The target is UBN2 domain-containing protein from rosids, possibly a single domain of it.

Target sequence: MSAIRDRNNELLLILKCKTMSEFQQYKDTFLARVMHRSDRNSSFWKEIFFSSLPHLFGEKVRNKIKQKYRGLIPYDNCTYGDLISEINAVGIELCNDLKLRKQIKRERLTSKRRIRRIL

Starting nanobody, numbered sequentially along the chain: DVQLVESGGGLVNPGGSLRLSCAASGRTFSIIATGWFRQAPGKEREFVVAITRGGYTLDAVSLEGRFTISRDNAKNTVYLQINSLRPEDTAVYYCASLTRSSDSSGFLQDWFDYWGQGTLVTVSS

Backbone model:
Amino acid sequence: MSAIRDRNNELLLILKCKTMSEFQQYKDTFLARVMHRSDRNSSFWKEIFFSSLPHLFGEKVRNKIKQKYRGLIPYDNCTYGDLISEINAVGIELCNDLKLRKQIKRERLTSKRRIRRIL
Amino acid sequence: DVQLVESGGGLVNPGGSLRLSCAASGRTFSIIATGWFRQAPGKEREFVVAITRGGYTLDAVSLEGRFTISRDNAKNTVYLQINSLRPEDTAVYYCASLTRSSDSSGFLQDWFDYWGQGTLVTVSS
Repeated sequence: MSAIRDRNNELLLILKCKTMSEFQQYKDTFLARVMHRSDRNSSFWKEIFFSSLPHLFGEKVRNKIKQKYRGLIPYDNCTYGDLISEINAVGIELCNDLKLRKQIKRERLTSKRRIRRIL
Repeated sequence: DVQLVESGGGLVNPGGSLRLSCAASGRTFSIIATGWFRQAPGKEREFVVAITRGGYTLDAVSLEGRFTISRDNAKNTVYLQINSLRPEDTAVYYCASLTRSSDSSGFLQDWFDYWGQGTLVTVSS
């Protein structure tokens, strides 16, 4: 029961780090396709670019951007580079936080095994 | 899954106007953009216009702004207003949606995932 739940949480943590890796591939593919268009810098394509992110990751990025720009994402007044910079910053923070949580969890499990064995 | 149902097609005179509707149901919160396409007899399907969830639009340049897209978020419905209708606008009009998929790496494989059955617009003299 507890081990199954811990493994599911661990898979979700790995997915979030994997999502950052998938973002780099997604970014490269999207930019390769859109950059030959005359309307490549339109707010339409920028919203498509951003909204195609995985749901949970995208919502975290959206919230950070809204805080920084005091409301809506300013597609009219930002570049793909601006969007990518914010996405990468959130991804790095998320990946580092997941690594730390994973370490704390391993230490707790090791301590519980030690106590059980002594008792 | 998303289901799309077009309505509002019919016979109109040249110079007239028509409003098409695209009602979405199912997992409508996953829709990030909705677009209209058309296919005239013997021709390939062509892009007409699209709108994002945020309200940004993309028009086909060749249509000279005669096609206006809008959305009603409360009704999960997207509208296509066609003005100054011409015989060459005769086609089956399709509504399509682009959705965010949790299990897909297809961010750019197919811009539009779900399609309606189409509604026929006939412009006659």

All structures and effects on binding described here are computed predictions, not measurements.

## Candidate 1

The pair Leu98→Glu and Trp111→Phe is predicted to hurt binding badly. In the parent sequence, both CDR3 residues rest against the target's Ile48, and Trp111 also meets target Phe30 and Trp45. The variant has no reliable docked position. A charge and a smaller ring may both suit this hydrophobic patch poorly, but their effects cannot be separated.

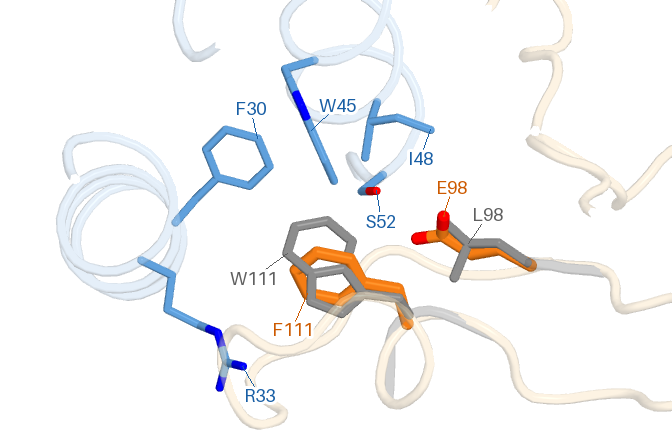
Leu98→Glu and Trp111→Phe, with old side chains in gray, new ones in orange, and target residues including Phe30, Trp45 and Ile48 in blue. Throughout, dashed lines are the polar contacts of just the one model drawn; the text counts only contacts that most of the models share.

## Candidate 2

Ile32→Leu with Trp111→Gly appears to weaken modelled binding. In CDR1, leucine keeps isoleucine's contact with target Ser51. Glycine has no side chain to cover the hydrophobic patch, and in a shifted pose it only grazes target Leu13 and Ile14. The missing ring is the likelier cause.

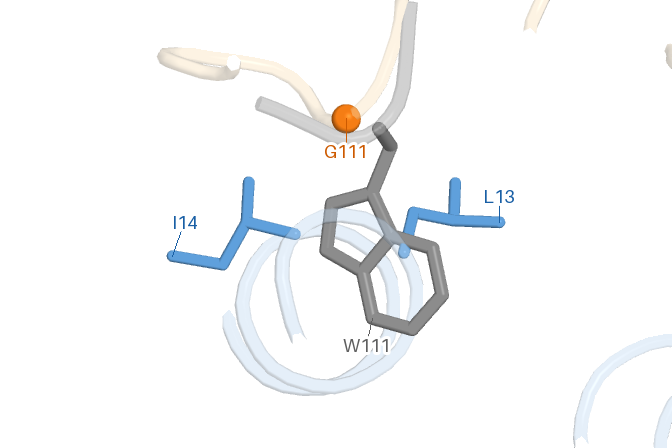
Trp111→Gly with target Leu13 and Ile14.

## Candidate 3

With Ala33→Ser and Arg100→Ala, the binder is expected to associate far less readily than the parent sequence. Ala33 only brushes target Ile48, whereas Arg100 hydrogen-bonds to the backbone of target Ser51 and lies against Pro54 and His55. Alanine cannot replace those interactions, which may be why no dependable pose emerges.

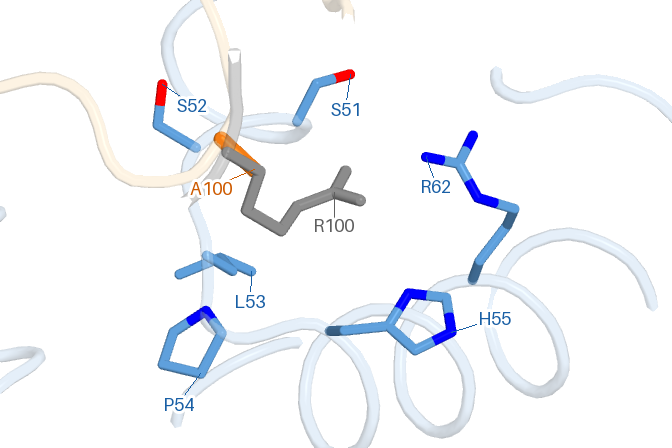
Arg100→Ala near target Ser51, Pro54, His55 and Arg62.

## Candidate 4

The variant carrying Leu98→Met and Arg100→His is predicted to bind more strongly. Methionine preserves the packing against target Ile48. Histidine gives up arginine's contacts and only skims target Ser52, but the swap removes a positive charge near target Arg62, perhaps easing repulsion.

As the pose shifts, binder Ala33 gains contact with target Phe44, binder Leu58 reaches target Asp39, and binder Ser101 hydrogen-bonds to target Ser52. Either mutation could be responsible, and both enter the parent sequence.

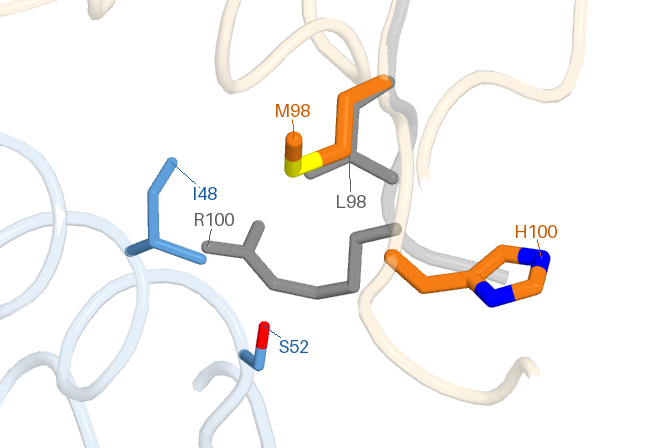
Leu98→Met and Arg100→His with target Ile48 and Ser52.

## Candidate 5

Ala33→Phe with Tyr56→Ile sharply reduces computed affinity. In the parent sequence, Ala33 sits against target Phe44, while Tyr56 in CDR2 lies across target Ser43, Glu47 and Tyr75. The variant cannot be placed reliably. A ring at position 33 may crowd the interface, and isoleucine lacks tyrosine's broad, flat face.

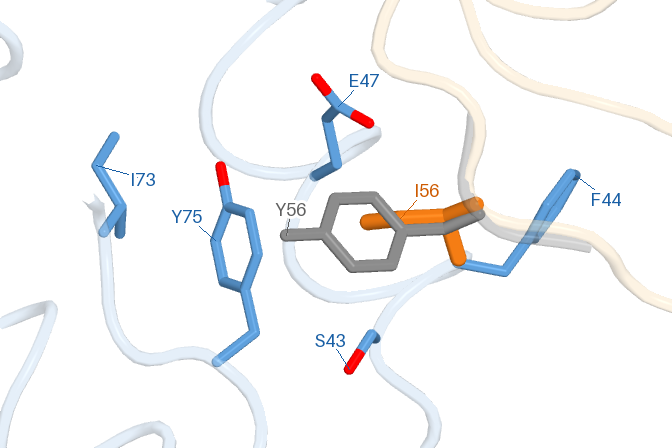
Tyr56→Ile near target Ser43, Glu47 and Tyr75.

## Candidate 6

Ala33→Tyr with Tyr56→Ile looks very damaging to predicted binding. The same parent contacts are at stake, and again no convincing complex forms. Adding a hydroxyl to the ring at position 33 rescues nothing, and because Tyr56→Ile recurs, neither position can be blamed alone.

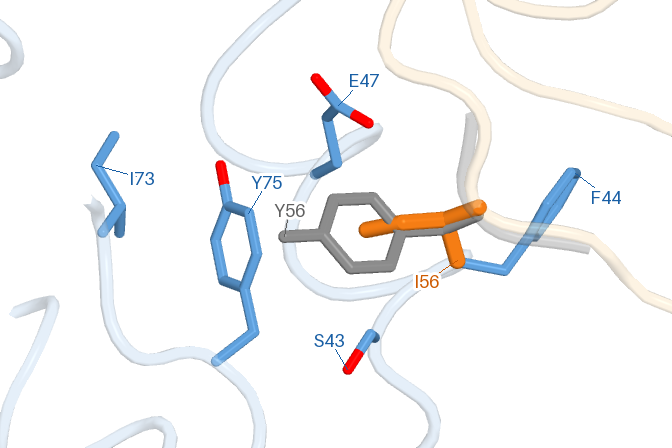
Tyr56→Ile beside target Ser43, Phe44, Glu47, Ile73 and Tyr75.

## Candidate 7

Gly55→Asp and Ser102→Arg together seem to hurt modelled binding severely. The original residues make only glancing contact with target Glu47 and Arg33, respectively, and the variant finds no settled pose. Each mutation would put a charge near a target charge of the same sign, so repulsion is a plausible explanation.

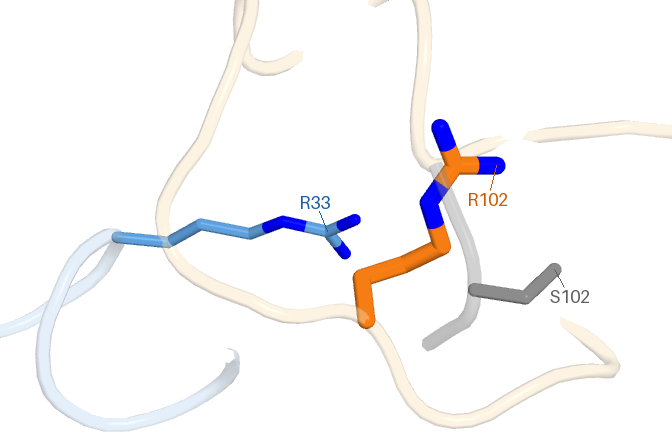
Ser102→Arg with target Arg33.

## Candidate 8

A binder bearing Leu58→Asn and Trp111→Val is expected to associate much less readily. Leu58 contacts target Asp39, Phe44 and Trp45, of which the polar asparagine keeps only Phe44. Trp111 spans target Phe30, Arg33, Val34 and Trp45, whereas valine meets Leu13 and Ile14 in a different pose. Both original side chains probably help hold the binder around target Trp45.

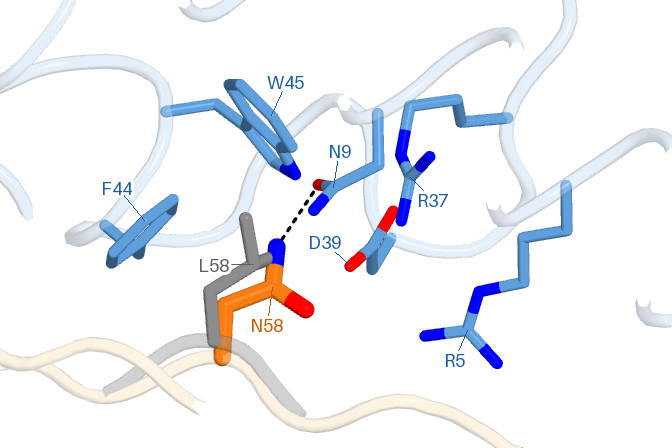
Leu58→Asn with target residues including Asp39, Phe44 and Trp45.

## Candidate 9

The variant with Tyr56→Lys and Ser101→Arg is predicted to bind far less strongly. It loses the ring that rests on target Tyr75, and replaces a serine that hydrogen-bonds to target Ser52 and, through its backbone, Arg33. No trustworthy pose results. Long cationic side chains may fit poorly at either site.

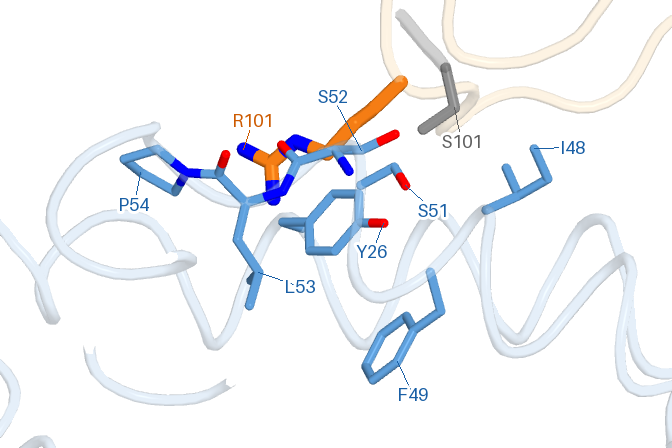
Ser101→Arg near target Tyr26, Ile48 and Ser52.

## Candidate 10

In the modelled complex, Ala50→Val with Ser104→Gln lowers affinity. Ala50 originally sits against target Phe44, and Ser104 grazes target Arg33. The variant docks differently, with valine just reaching target Ile104 and glutamine brushing target Asn96 and Lys99. There may be too little room beside Phe44 for a branched side chain.

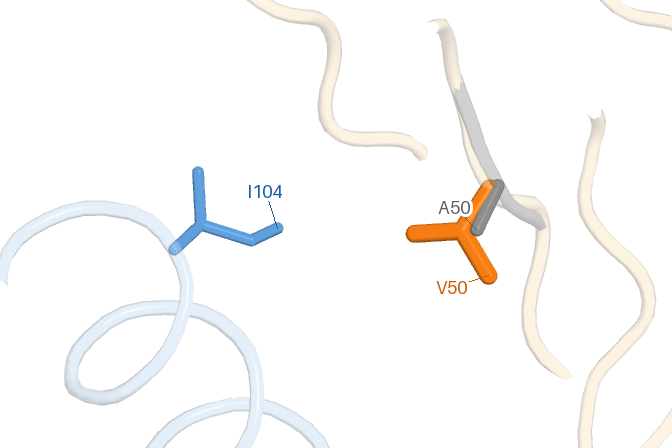
Ala50→Val with target Ile104.

## Candidate 11

Leu58→Tyr with Trp111→Met is computed to hurt binding greatly. Both parent residues press against target Trp45 and its neighbours, and the variant has no well-defined pose. Since both replacements remain largely hydrophobic, this patch probably demands a particular shape as well.

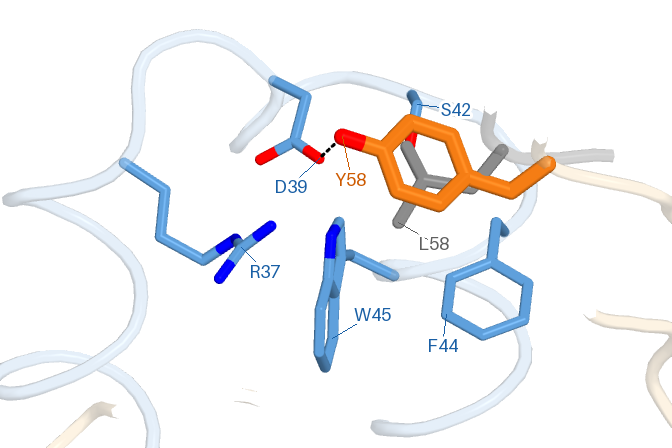
Leu58→Tyr near target Asp39, Phe44 and Trp45.

## Candidate 12

Ser101→Asn with Ser104→Lys seems to matter little for predicted binding. Position 101 loses its hydrogen bonds to target Arg33 and Ser52, while position 104 goes from brushing Arg33 to bonding with Ser52. The pose shifts and other contacts lapse, including binder Trp111 with target Val34. The new bond may compensate, though the contacts do not fully explain the tie. The parent sequence is kept.

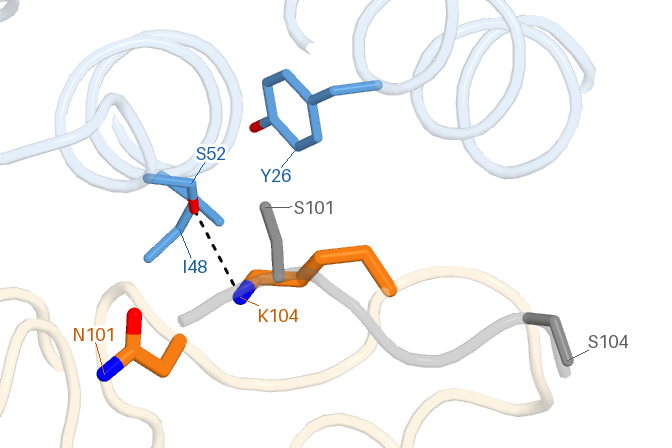
Ser101→Asn and Ser104→Lys with target Tyr26, Ile48 and Ser52.

## Candidate 13

With Gly54→Pro and Tyr56→His, the binder is expected to associate far less readily. Gly54 normally makes a backbone hydrogen bond to target Glu47, which Tyr56 also touches. In the variant's different pose, proline meets target Glu93 and histidine bonds to target Asp97. Proline lacks a backbone NH and restricts loop shape, so it may disrupt the fit of CDR2.

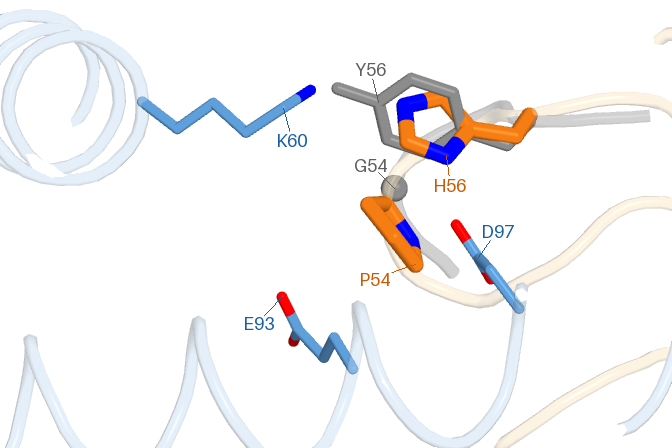
Gly54→Pro and Tyr56→His with target Lys60, Glu93 and Asp97.

## Candidate 14

The variant combining Ile51→Val and Ser101→Thr is predicted to bind about as strongly as the parent sequence. Either residue at position 51 scarcely reaches target Phe44. Threonine retains a hydroxyl and preserves the hydrogen bonds to target Arg33 and Ser52. Neither mutation is carried forward.

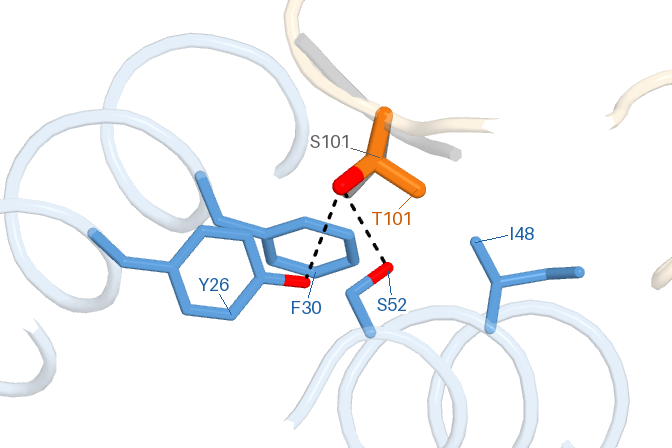
Ser101→Thr with target Tyr26, Phe30, Ile48 and Ser52.

## Candidate 15

Gly55→Asn with Tyr56→Gln causes a large drop in computed affinity. The tyrosine's packing disappears, and neither new residue holds a steady contact. As the pose shifts, binder Thr52 and Gly54 lose their hydrogen bonds to target Glu47, and binder Leu58 leaves target Trp45. This suggests that the CDR2 contacts depend on one another.

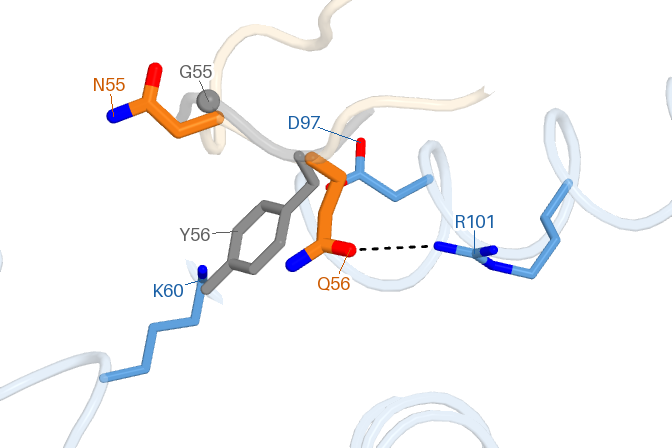
Gly55→Asn and Tyr56→Gln with target Lys60, Asp97 and Arg101.

## Candidate 16

Met98→Ile with Ser105→Asp appears to help modelled binding. Isoleucine touches target Ile48 more lightly than methionine, and position 105 moves from grazing target Arg33 to grazing Leu15 and Pro54.

The gain may therefore be indirect. In the shifted pose, binder His100 settles against target Ser52 and hydrogen-bonds to the backbones of Ser52 and Leu53. This may outweigh the lost contacts of binder Ala33, Tyr56 and Ser101 with target Phe44, Glu47 and Ser52, respectively. Both mutations join the parent sequence.

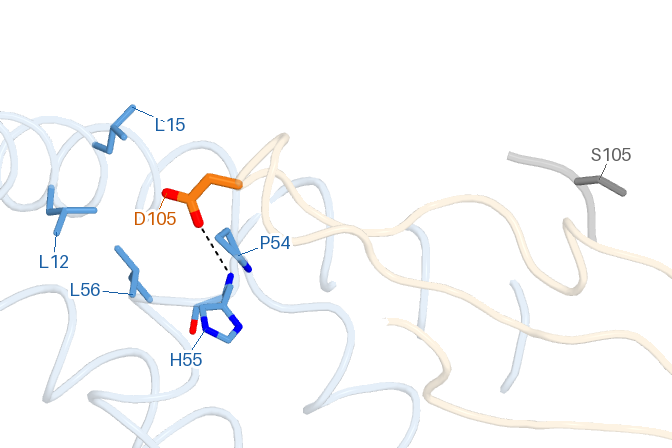
Ser105→Asp near target Leu15, Pro54 and His55.

## Candidate 17

Ala50→Trp with Leu108→Asn is predicted to hurt binding badly. Tryptophan keeps alanine's contact with target Phe44 and adds Leu13. Leu108 lies against target Ser52 and bonds with it backbone to backbone, whereas asparagine merely skims target Lys18 and Thr19. Despite some new packing elsewhere, the shifted pose also costs binder His100 its bond to Ser52. Either the bulk at position 50 or the loss of leucine could be displacing CDR3.

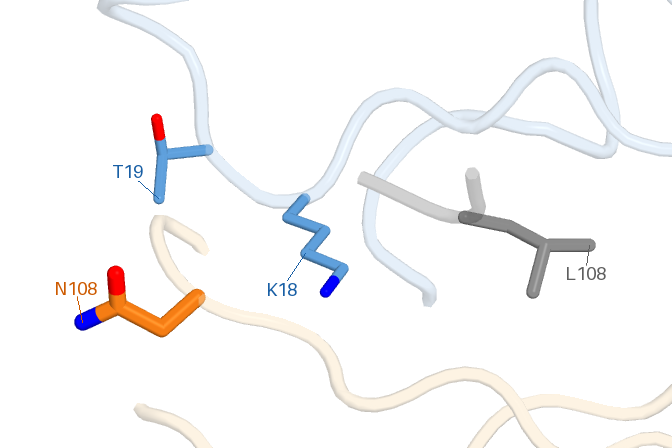
Leu108→Asn with target Lys18 and Thr19.

## What the target wants

The best design is candidate 16, which carries Leu98→Ile, Arg100→His and Ser105→Asp relative to the start. It is predicted to bind far better than the starting nanobody, and its interface is modelled with confidence.

Final sequence: DVQLVESGGGLVNPGGSLRLSCAASGRTFSIIATGWFRQAPGKEREFVVAITRGGYTLDAVSLEGRFTISRDNAKNTVYLQINSLRPEDTAVYYCASITHSSDSDGFLQDWFDYWGQGTLVTVSS

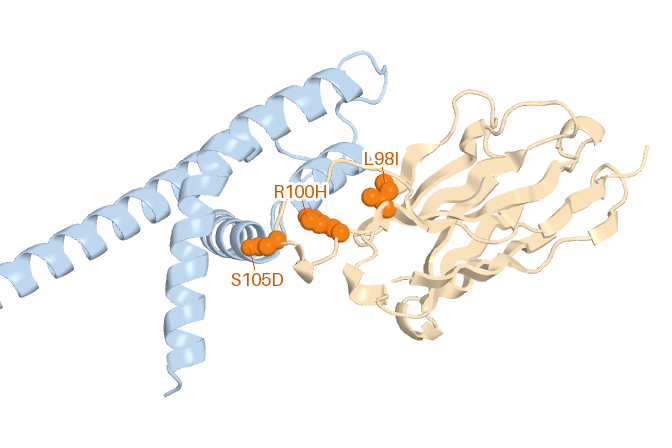
The final complex, with the target in pale blue, the binder in pale orange, and Leu98→Ile, Arg100→His and Ser105→Asp as orange spheres.

The predictions favor a closely fitted hydrophobic core, with binder Trp111 over target Phe30, Val34, Trp45 and Ile48, and binder Leu58 and a small Ala50 against target Phe44. Binder Ile32 adds packing on target Ile48 and Ser51. In CDR2, they favor an aromatic Tyr56 beside target Tyr75, with binder Thr52 and Gly54 hydrogen-bonding to target Glu47.

In CDR3, the favored arrangement has a nonpolar residue at 98, and His100 and Leu108 bonding to the target backbone around Ser52. Binder Phe107, never mutated, covers a patch that includes target Phe23, Tyr26 and Leu53. Binder positions 51, 101 and 104 tolerate some change.

Because every mutation comes paired, the warnings are inferences. The predictions argue against replacing Trp111 or Tyr56, adding bulk at 33 or 50, altering the glycines at 54 and 55, and placing like charges beside the target's Glu47, Arg33 or Arg62.